# Editing a minibinder against an aldehyde-activating protein

The target is an aldehyde-activating protein from Pseudomonadota.

Target sequence: MSLPLERHGQCLCGAVQLDCRLDTLAVSACHCRTCRRWGGGPLLAVECAQPPVIGGGDALTVHASSVWAERGFCRHCGTHLFYRLKAEPHYAIPVGLLEGADWVLDSEIFIEEQPAWYCFTHSRRQLTGAEALAEHDSRDSRPGLDSGRQP

Starting binder sequence: SRREKEERILKNFNEEQRKEIEKLFDENPEKMEAMVDVADEYLKDGKLSEKTLRKMMWLLGMMV

The two are predicted to dock like this:
């Protein structure tokens, strides 16, 4: 399987379509309270550095959750489509929208907000929000946070 | 001090962004202290790189 990949998805009713170009098959789980409130569980998403191509934009509704970030959903069926920065082409796409079965759960973030009543059994990296910030640039990793090689 | 550390970090954000980030401090003091501690270690001449700033905004936006 060569990268980058093109993956297609759509909302439950089909009114909104996404075409995503992906540099990775890595999925991240966000356990923060807001993501859990939005979708009923941790947000399992893949990140896109390029904006997805969105069809059916008339059915797309956007909630501006802050002055710099927003969450998109279909107005007809409620399917959650993305979390994104407003000014940047940086999207998190719920992985269940996209075709394919070859995804890899690579990391979990905001584990300090994970409820005690669930867990994943084989996640490779489990990070607090602060640890996720520290990890963003491998050159800038502090010794204690980037000391090991994870499977 | 913690207040000085917070001020150094907040200088990297515009006025609208600061206002919302200050709400996050009020609502999530322990998490925001941890985030600020990490961000402060990446300051260079009072500035965060665009990469660090973008990642911080990404993570903070998920909390809201």
């Amino acid at each position: 399987m060569s990268l980058p990949l093109e993956r297609h998805g759509q909302c439950l009713c089909g009114a909104v379509q996404l075409d995503c170009r992906l540099d990775t098959l890595a999925v991240s789980a966000c356990h923060c309270r807001t993501c859990r409130r939005w979708g009923g569980g941790p947000l399992l998403a893949v990140e896109c550095a390029q904006p997805p191509v969105i069809g059916g934009g008339d059915a797309l509704t956007v909630h501006a959750s802050s002055v710099w970030a927003e969450r998109g959903f279909c107005r007809h069926c409620g399917t959650h489509l993305f979390y994104r920065l407003k000014a940047e082409p940086h999207y998190a796409i719920p992985v269940g929208l996209l075709e394919g079965a070859d995804w890899v759960l690579d990391s979990e973030i905001f584990i300090e907000e994970q409820p005690a009543w669930y867990c994943f059994t084989h996640s490779r990296r489990q990070l607090t929000g602060a640890e996720a910030l520290a990890e963003h640039d491998s050159r800038d990793s502090r010794p204690g946070l980037d000391s090991g090689r994870q499977p | 001090s913690r207040r000085e550390k917070e001020e150094r970090i907040l200088k990297n954000f515009n006025e609208e962004q600061r206002k919302e980030i200050e709400k996050l401090f009020d609502e999530n003091p322990e998490k925001m202290e941890a985030m600020v501690d990490v961000a402060d270690e990446y300051l260079k001449d009072g500035k965060l790189s665009e990469k660090t700033l973008r990642k911080m905004m990404w993570l903070l936006g998920m909390m809201v």

All structures and binding outcomes here are computed predictions, and none comes from an experiment.

## 1. E16T and M56Q

Binder E16 rests on target V67, and binder M56 on target L133. As a quick check, is this candidate a predicted gain, loss or wash?

A large loss. Both contacts persist, but hydrogen bonds from binder E20 and T52 disappear. Polar glutamine may suit the leucine poorly, though neither edit is tested alone.

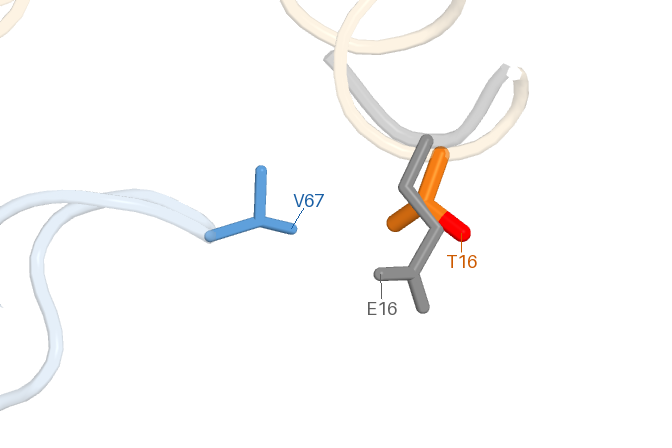
E16T beside target V67, with the old side chain gray, the new one orange and the target blue. Each close-up shows one of several predicted models, with close polar atoms joined by dashes; the description keeps to bonds found in a majority of the models.

## 2. M35L and R54K

Binder M35 lies against target G129, A130 and L133, and binder R54 against target E88. Do these edits improve predicted recognition?

No, it worsens. K54 forms a salt bridge with E88, but L35 no longer reaches G129. The bridge may be too exposed to repay much.

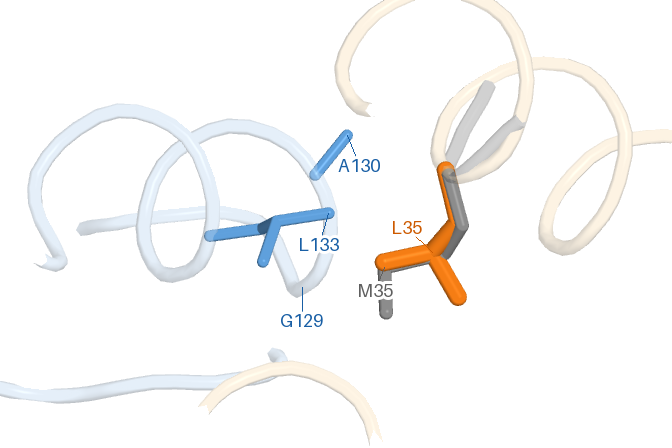
M35L with target G129, A130 and L133.

## 3. Q17E and K31I

Binder Q17 touches target V67 and W68, while binder K31 makes a salt bridge with target E113. Is this a predicted upgrade?

Yes, and both edits enter the current lead. E17 keeps the same partners, while I31 trades the bridge for packing against target E112 and E113. Covering the glutamates' carbon stems may be worth more than pairing charges, though E17 could also contribute.

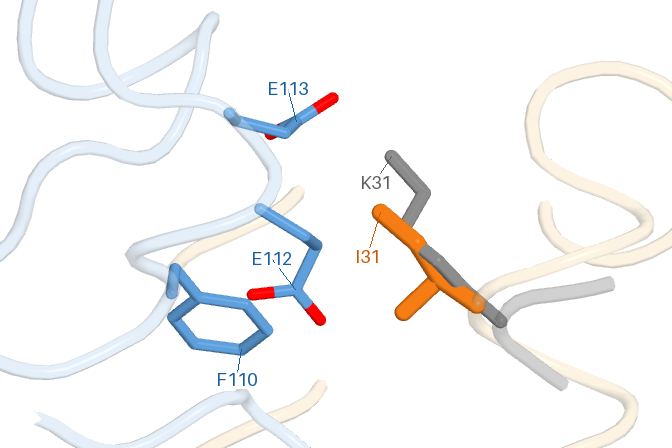
K31I with target F110, E112 and E113.

## 4. A34G and M35I

Binder A34 grazes target A130, next to binder M35 on target G129, A130 and L133. Do these edits improve the modelled binder?

It appears not; little changes. G34 still grazes A130 and I35 loses L133. New contacts with target W68 elsewhere may offset that loss.

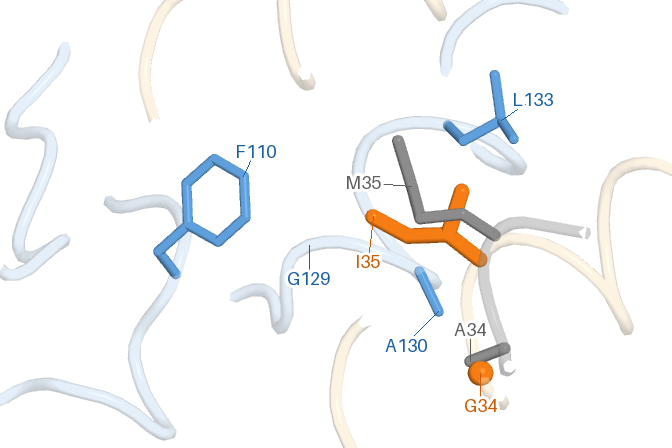
M35I and A34G with target F110, G129, A130 and L133.

## 5. R54Q, M56I, M62S and V64F

Binder R54, M56 and V64 touch target E88, L133 and S66 respectively, and binder M62 sits against target C30 and Y83. What happens to the predicted bound state?

It is destabilised. Q54 hydrogen-bonds to E88, I56 holds L133, and F64 adds target S65 and R71, but S62 loses C30. Serine may leave that site underfilled.

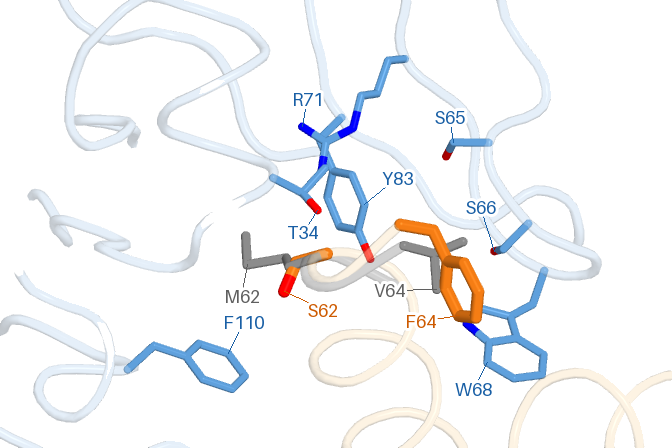
M62S and V64F with target S65, S66, R71 and Y83.

## 6. K51V and T52R

In the current lead, binder K51 has no lasting target contact and binder T52 only brushes target L133. Does this candidate's predicted binding exceed, retain or fall short of the current lead's?

It retains it, and the edits are set aside. V51 grazes target R139, while R52 hydrogen-bonds to the L133 backbone and pairs with target D140. Water probably competes for these polar contacts.

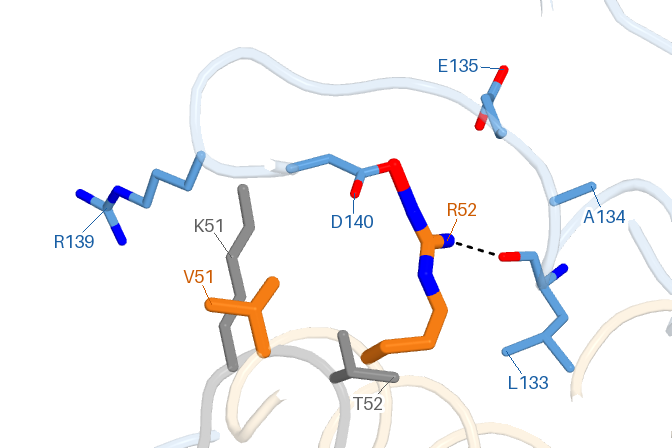
T52R and K51V with target L133, R139 and D140.

## 7. E16D, I31M, M35R and V64F

Binder E16 touches target V67, and binder V64 target S66. Binder I31 covers target E112 and E113, and binder M35 the target helix around A130. Is the prediction a gain, loss or wash?

A large loss, with no reliable placement of the binder. A charged arginine facing that nonpolar helix surface is one plausible cause.

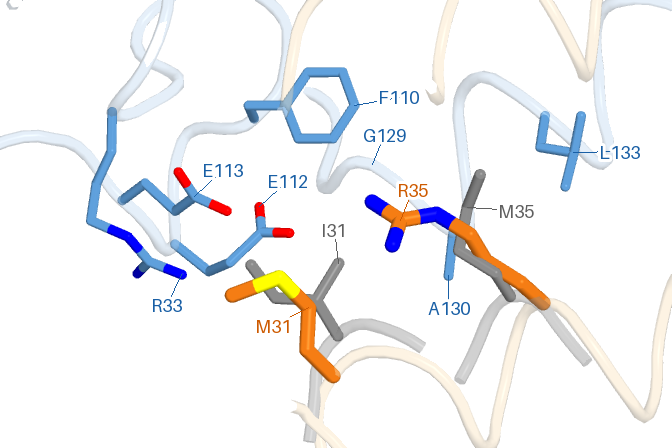
M35R and I31M with target E112, E113, G129, A130 and L133.

## 8. E17Y, E20N, W58Y and L59M

Binder E17 and E20 meet target V67 and W68. Binder W58 nestles among target E47, Y83, L85, H90, Y91 and A92, and binder L59 against target F110, A132 and L133. Does predicted recognition improve?

No, it worsens greatly, and the binding arrangement becomes uncertain. Tyrosine may be too small for the tryptophan's pocket, but the other edits cloud the blame.

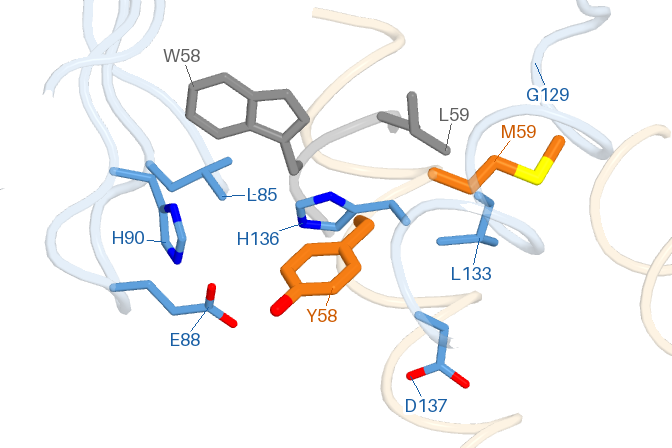
W58Y and L59M with target L85, H90 and L133.

## 9. E17M and M56Q

Binder E17 lies on target V67 and W68, and binder M56 on target L133. Is this a predicted upgrade on the current lead?

No, it is a large downgrade. Both positions keep their partners, but binder I31 loses target E112 and E113. M56Q also features in candidate 1, which strengthens the suspicion that L133 prefers a nonpolar neighbour.

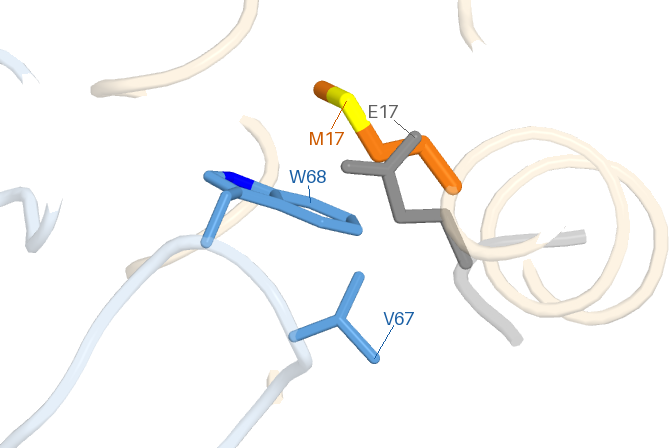
E17M with target V67 and W68.

## 10. N28Q, T52V, M56I and V64K

Binder N28 skims target R33 and E113. Binder T52 brushes target L133, binder M56 leans on it, and binder V64 touches target S66. Is the modelled binder improved?

It appears not; it stays about level. Q28 engages R33 and hydrogen-bonds to E113, V52 drifts out of contact, and K64 keeps S66. I56 holds L133, apparently an acceptable nonpolar substitute here.

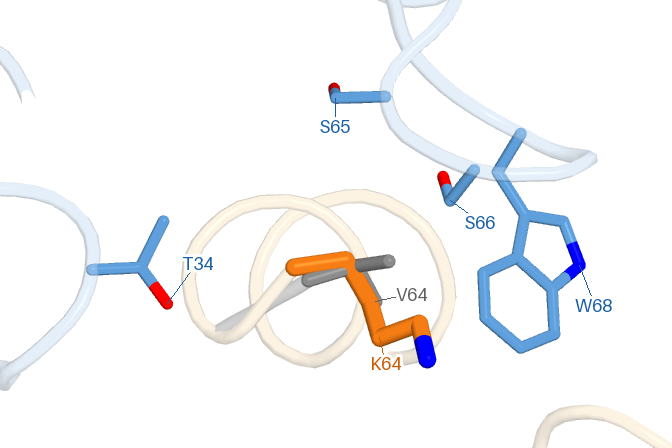
V64K with target T34, S65, S66 and W68.

## 11. E27D, V38Q, K55D and L59F

Binder E27 grazes target R33, and binder V38 covers target A130, L133 and A134. Binder K55 hydrogen-bonds to the target A132 backbone, and binder L59 meets target F110, A132 and L133. How does the predicted bound state respond?

It is destabilised. D27 changes little, Q38 only skims A134, D55 shifts to target H136, and F59 exchanges F110 for target I109. A looser grip on the target helix is a likely cost.

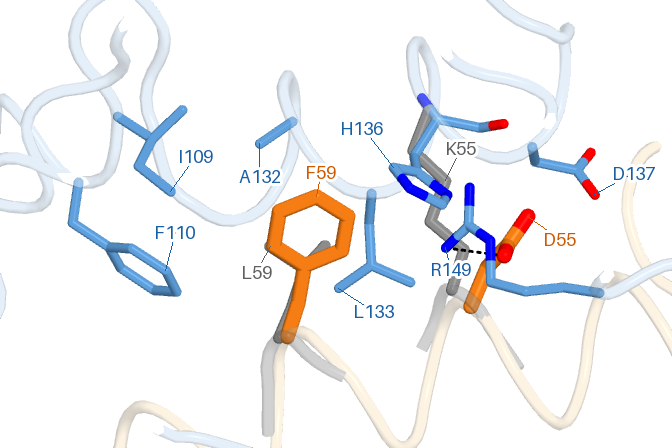
L59F and K55D with target I109, F110, A132, L133 and H136.

## 12. E17F and M62H

Binder E17 contacts target V67 and W68, and binder M62 target C30 and Y83. Does predicted binding exceed, retain or fall short of the current lead's?

It retains it. F17 adds target S147 and G148, and H62 adds target C35 and I109 while keeping the position's backbone hydrogen bonds. The contacts do not explain the lack of gain.

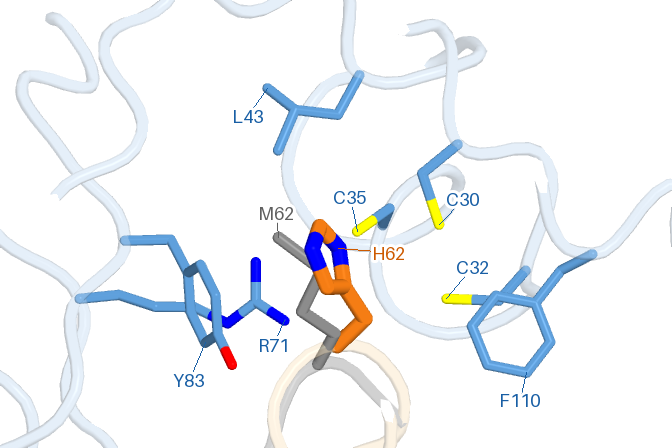
M62H with target C30, C35, R71 and Y83.

## 13. E20A, Y42K, L59F and V64Q

Binder E20 and Y42 hydrogen-bond to the backbone of target V67 and A134 respectively. Binder L59 meets target F110, A132 and L133, and binder V64 touches target S66. Does the prediction show a gain, loss or wash?

A gain, and all four edits join the current lead. A20 and K42 give up those bonds but stay in contact, Q64 keeps S66, and F59 adds target I109 without losing F110. Binder F13 now reaches target W68, and binder E17 hydrogen-bonds to it. The small alanine may let that region settle better, but no edit can claim sole credit.

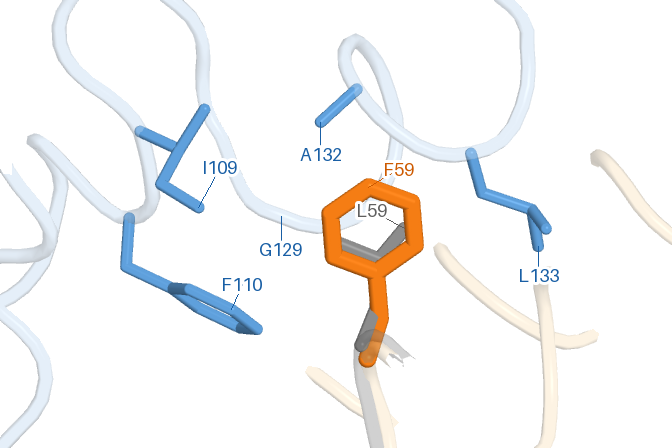
L59F with target I109, F110, A132 and L133.

## 14. N28E, W58L, G61M and Q64T

Binder N28 hydrogen-bonds to target R33, binder W58 fills the pocket by target Y83, and binder Q64 touches target S66. Binder G61 lies close to target S66, W68, A69, R71 and Y83. Is predicted recognition improved?

No, it is far worse, and no dependable complex emerges. Leucine probably underfills the pocket, and methionine may crowd the space around the glycine.

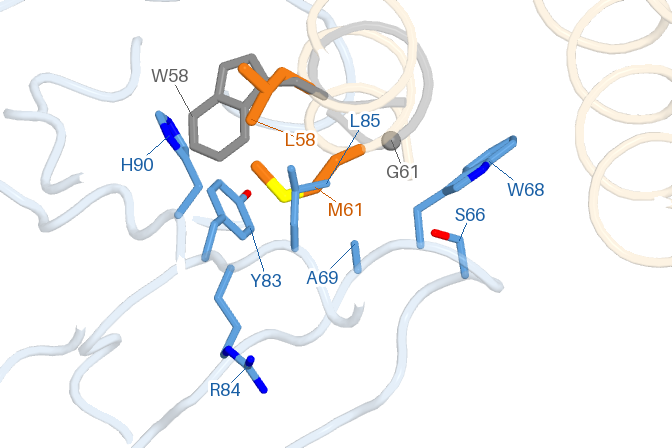
W58L and G61M with target W68, A69, Y83, L85 and H90.

## 15. E17G, I31K, R54Y and W58M

Binder E17 hydrogen-bonds to target W68, and binder I31 covers target E112 and E113. Binder R54 touches target E88, beside binder W58 in its pocket. Is this a predicted upgrade?

No, it is a steep downgrade. K31 restores the E113 salt bridge and Y54 adds target L85, but G17 loses its hydrogen bond and M58 retains only target Y83 and L85. Every candidate replacing W58 fares badly, suggesting that its broad ring matters.

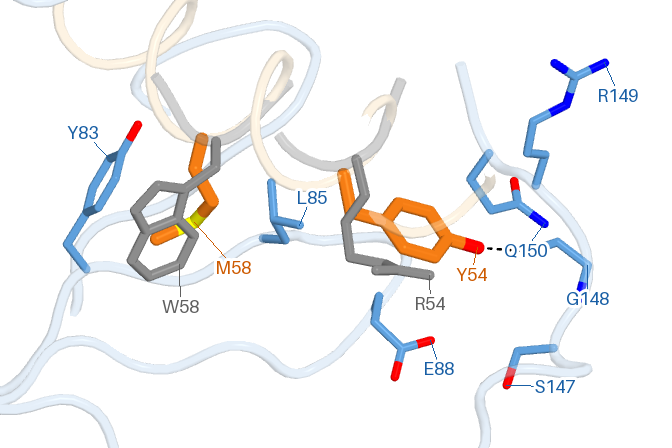
W58M and R54Y with target Y83, L85 and E88.

## 16. M56L and L60V

Binder M56 rests on target L133, and binder L60 on target W68. Does this pair improve the binder?

It appears not; predicted binding worsens. Both contacts survive, but binder K55 loses its hydrogen bond to the target A132 backbone. Shape may matter as well as nonpolarity, and valine is also less suited to a helix.

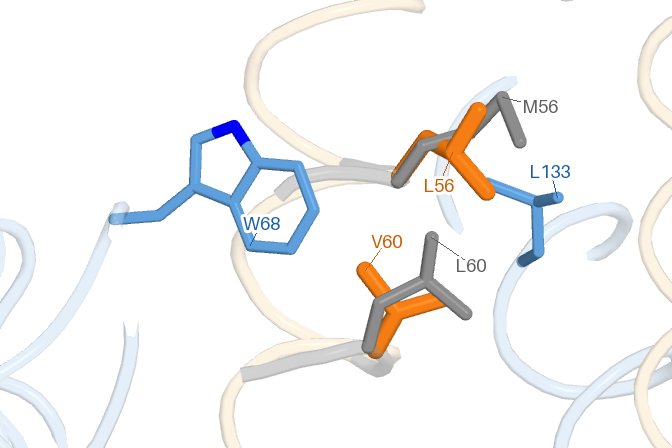
M56L and L60V with target W68 and L133.

## 17. E16D, N28Q, A34I and M62D

Binder E16 touches target V67, binder N28 bonds to target R33, and binder A34 grazes target A130. Binder M62 sits against target C30 and Y83. What is the impact on the predicted bound state?

It is strongly destabilised. I34 meets A130 more fully, but D16 and Q28 keep only glancing contacts. D62 forms a salt bridge with target R71 and loses C30. As with serine, a short polar side chain may fit this site poorly.

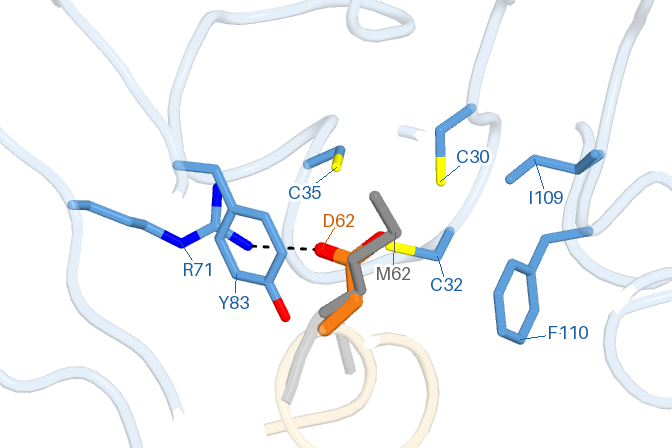
M62D with target C30, R71 and Y83.

## 18. M57E and F59L

Binder M57 lies on target W68, and binder F59 on target I109, F110, A132 and L133. Does predicted binding exceed, retain or fall short of the current lead's?

It retains it, and neither edit is kept. E57 still touches W68, while L59 gives up I109. This suggests that F59 alone does not explain candidate 13's gain.

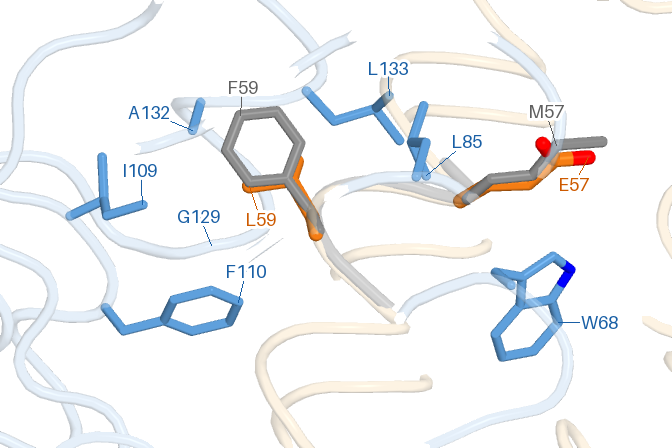
F59L and M57E with target W68, I109, F110 and L133.

## 19. A20E, K42F, F59L and Q64V

Binder A20 meets target V67 and W68, and binder K42 target A134. Binder F59 reaches target I109 and its neighbours, and binder Q64 touches target S66. Is this a predicted gain, loss or wash?

A loss. F42 and V64 keep their partners and E20 regains its V67 hydrogen bond, but L59 loses I109, and binder F13 and E17 lose their added links to W68. This largely undoes candidate 13. Since candidate 18 tolerates L59, positions 20, 42 and 64 are the likelier causes.

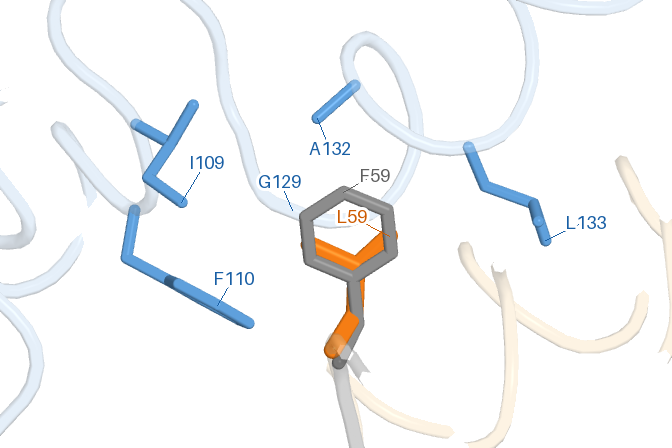
F59L with target I109, F110, A132 and L133.

## What the predictions favor

The best design is candidate 13, carrying Q17E, E20A, K31I, Y42K, L59F and V64Q. Its predicted binding is far better than the starting binder's, and its interface is modelled with confidence.

Final binder sequence: SRREKEERILKNFNEEERKAIEKLFDENPEIMEAMVDVADEKLKDGKLSEKTLRKMMWFLGMMQ

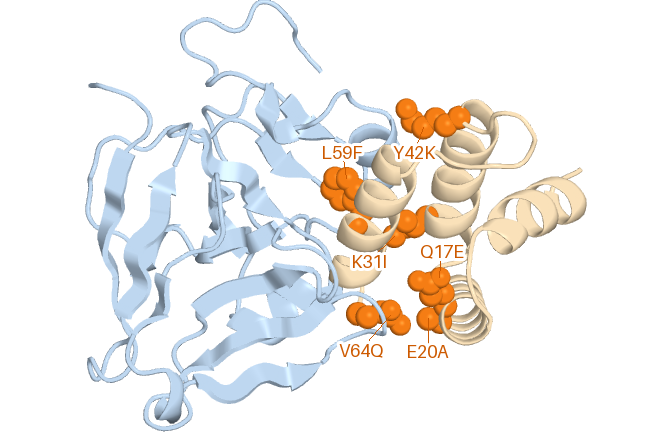
The final complex, with the target pale blue, the binder pale orange and side chains that differ from the start as orange spheres.

The predictions favor tryptophan at binder position 58, filling the target pocket around Y83, L85 and H90. Nearby, binder position 62 seems to need enough reach to meet target C30, as methionine and histidine have, and position 61 is safest left as glycine.

The target helix around L133 appears to want nonpolar partners: binder M35, V38 and M56, with phenylalanine or leucine at 59. Binder K55 adds hydrogen bonds to its backbone. Target V67 and W68 are best served by a largely nonpolar binder face of F13, A20, I21, L24 and L60, with E17 supplying a hydrogen bond. The favored designs also place binder I31 against target E112 and E113.

Most edits come in groups, so individual causes remain inferences. With that caution, the predictions argue against replacing binder W58, against short polar residues at 62, and against glutamine at 56 or arginine at 35. They also discourage giving up close packing for a salt bridge, since no candidate that adds one through an edited side chain comes out ahead.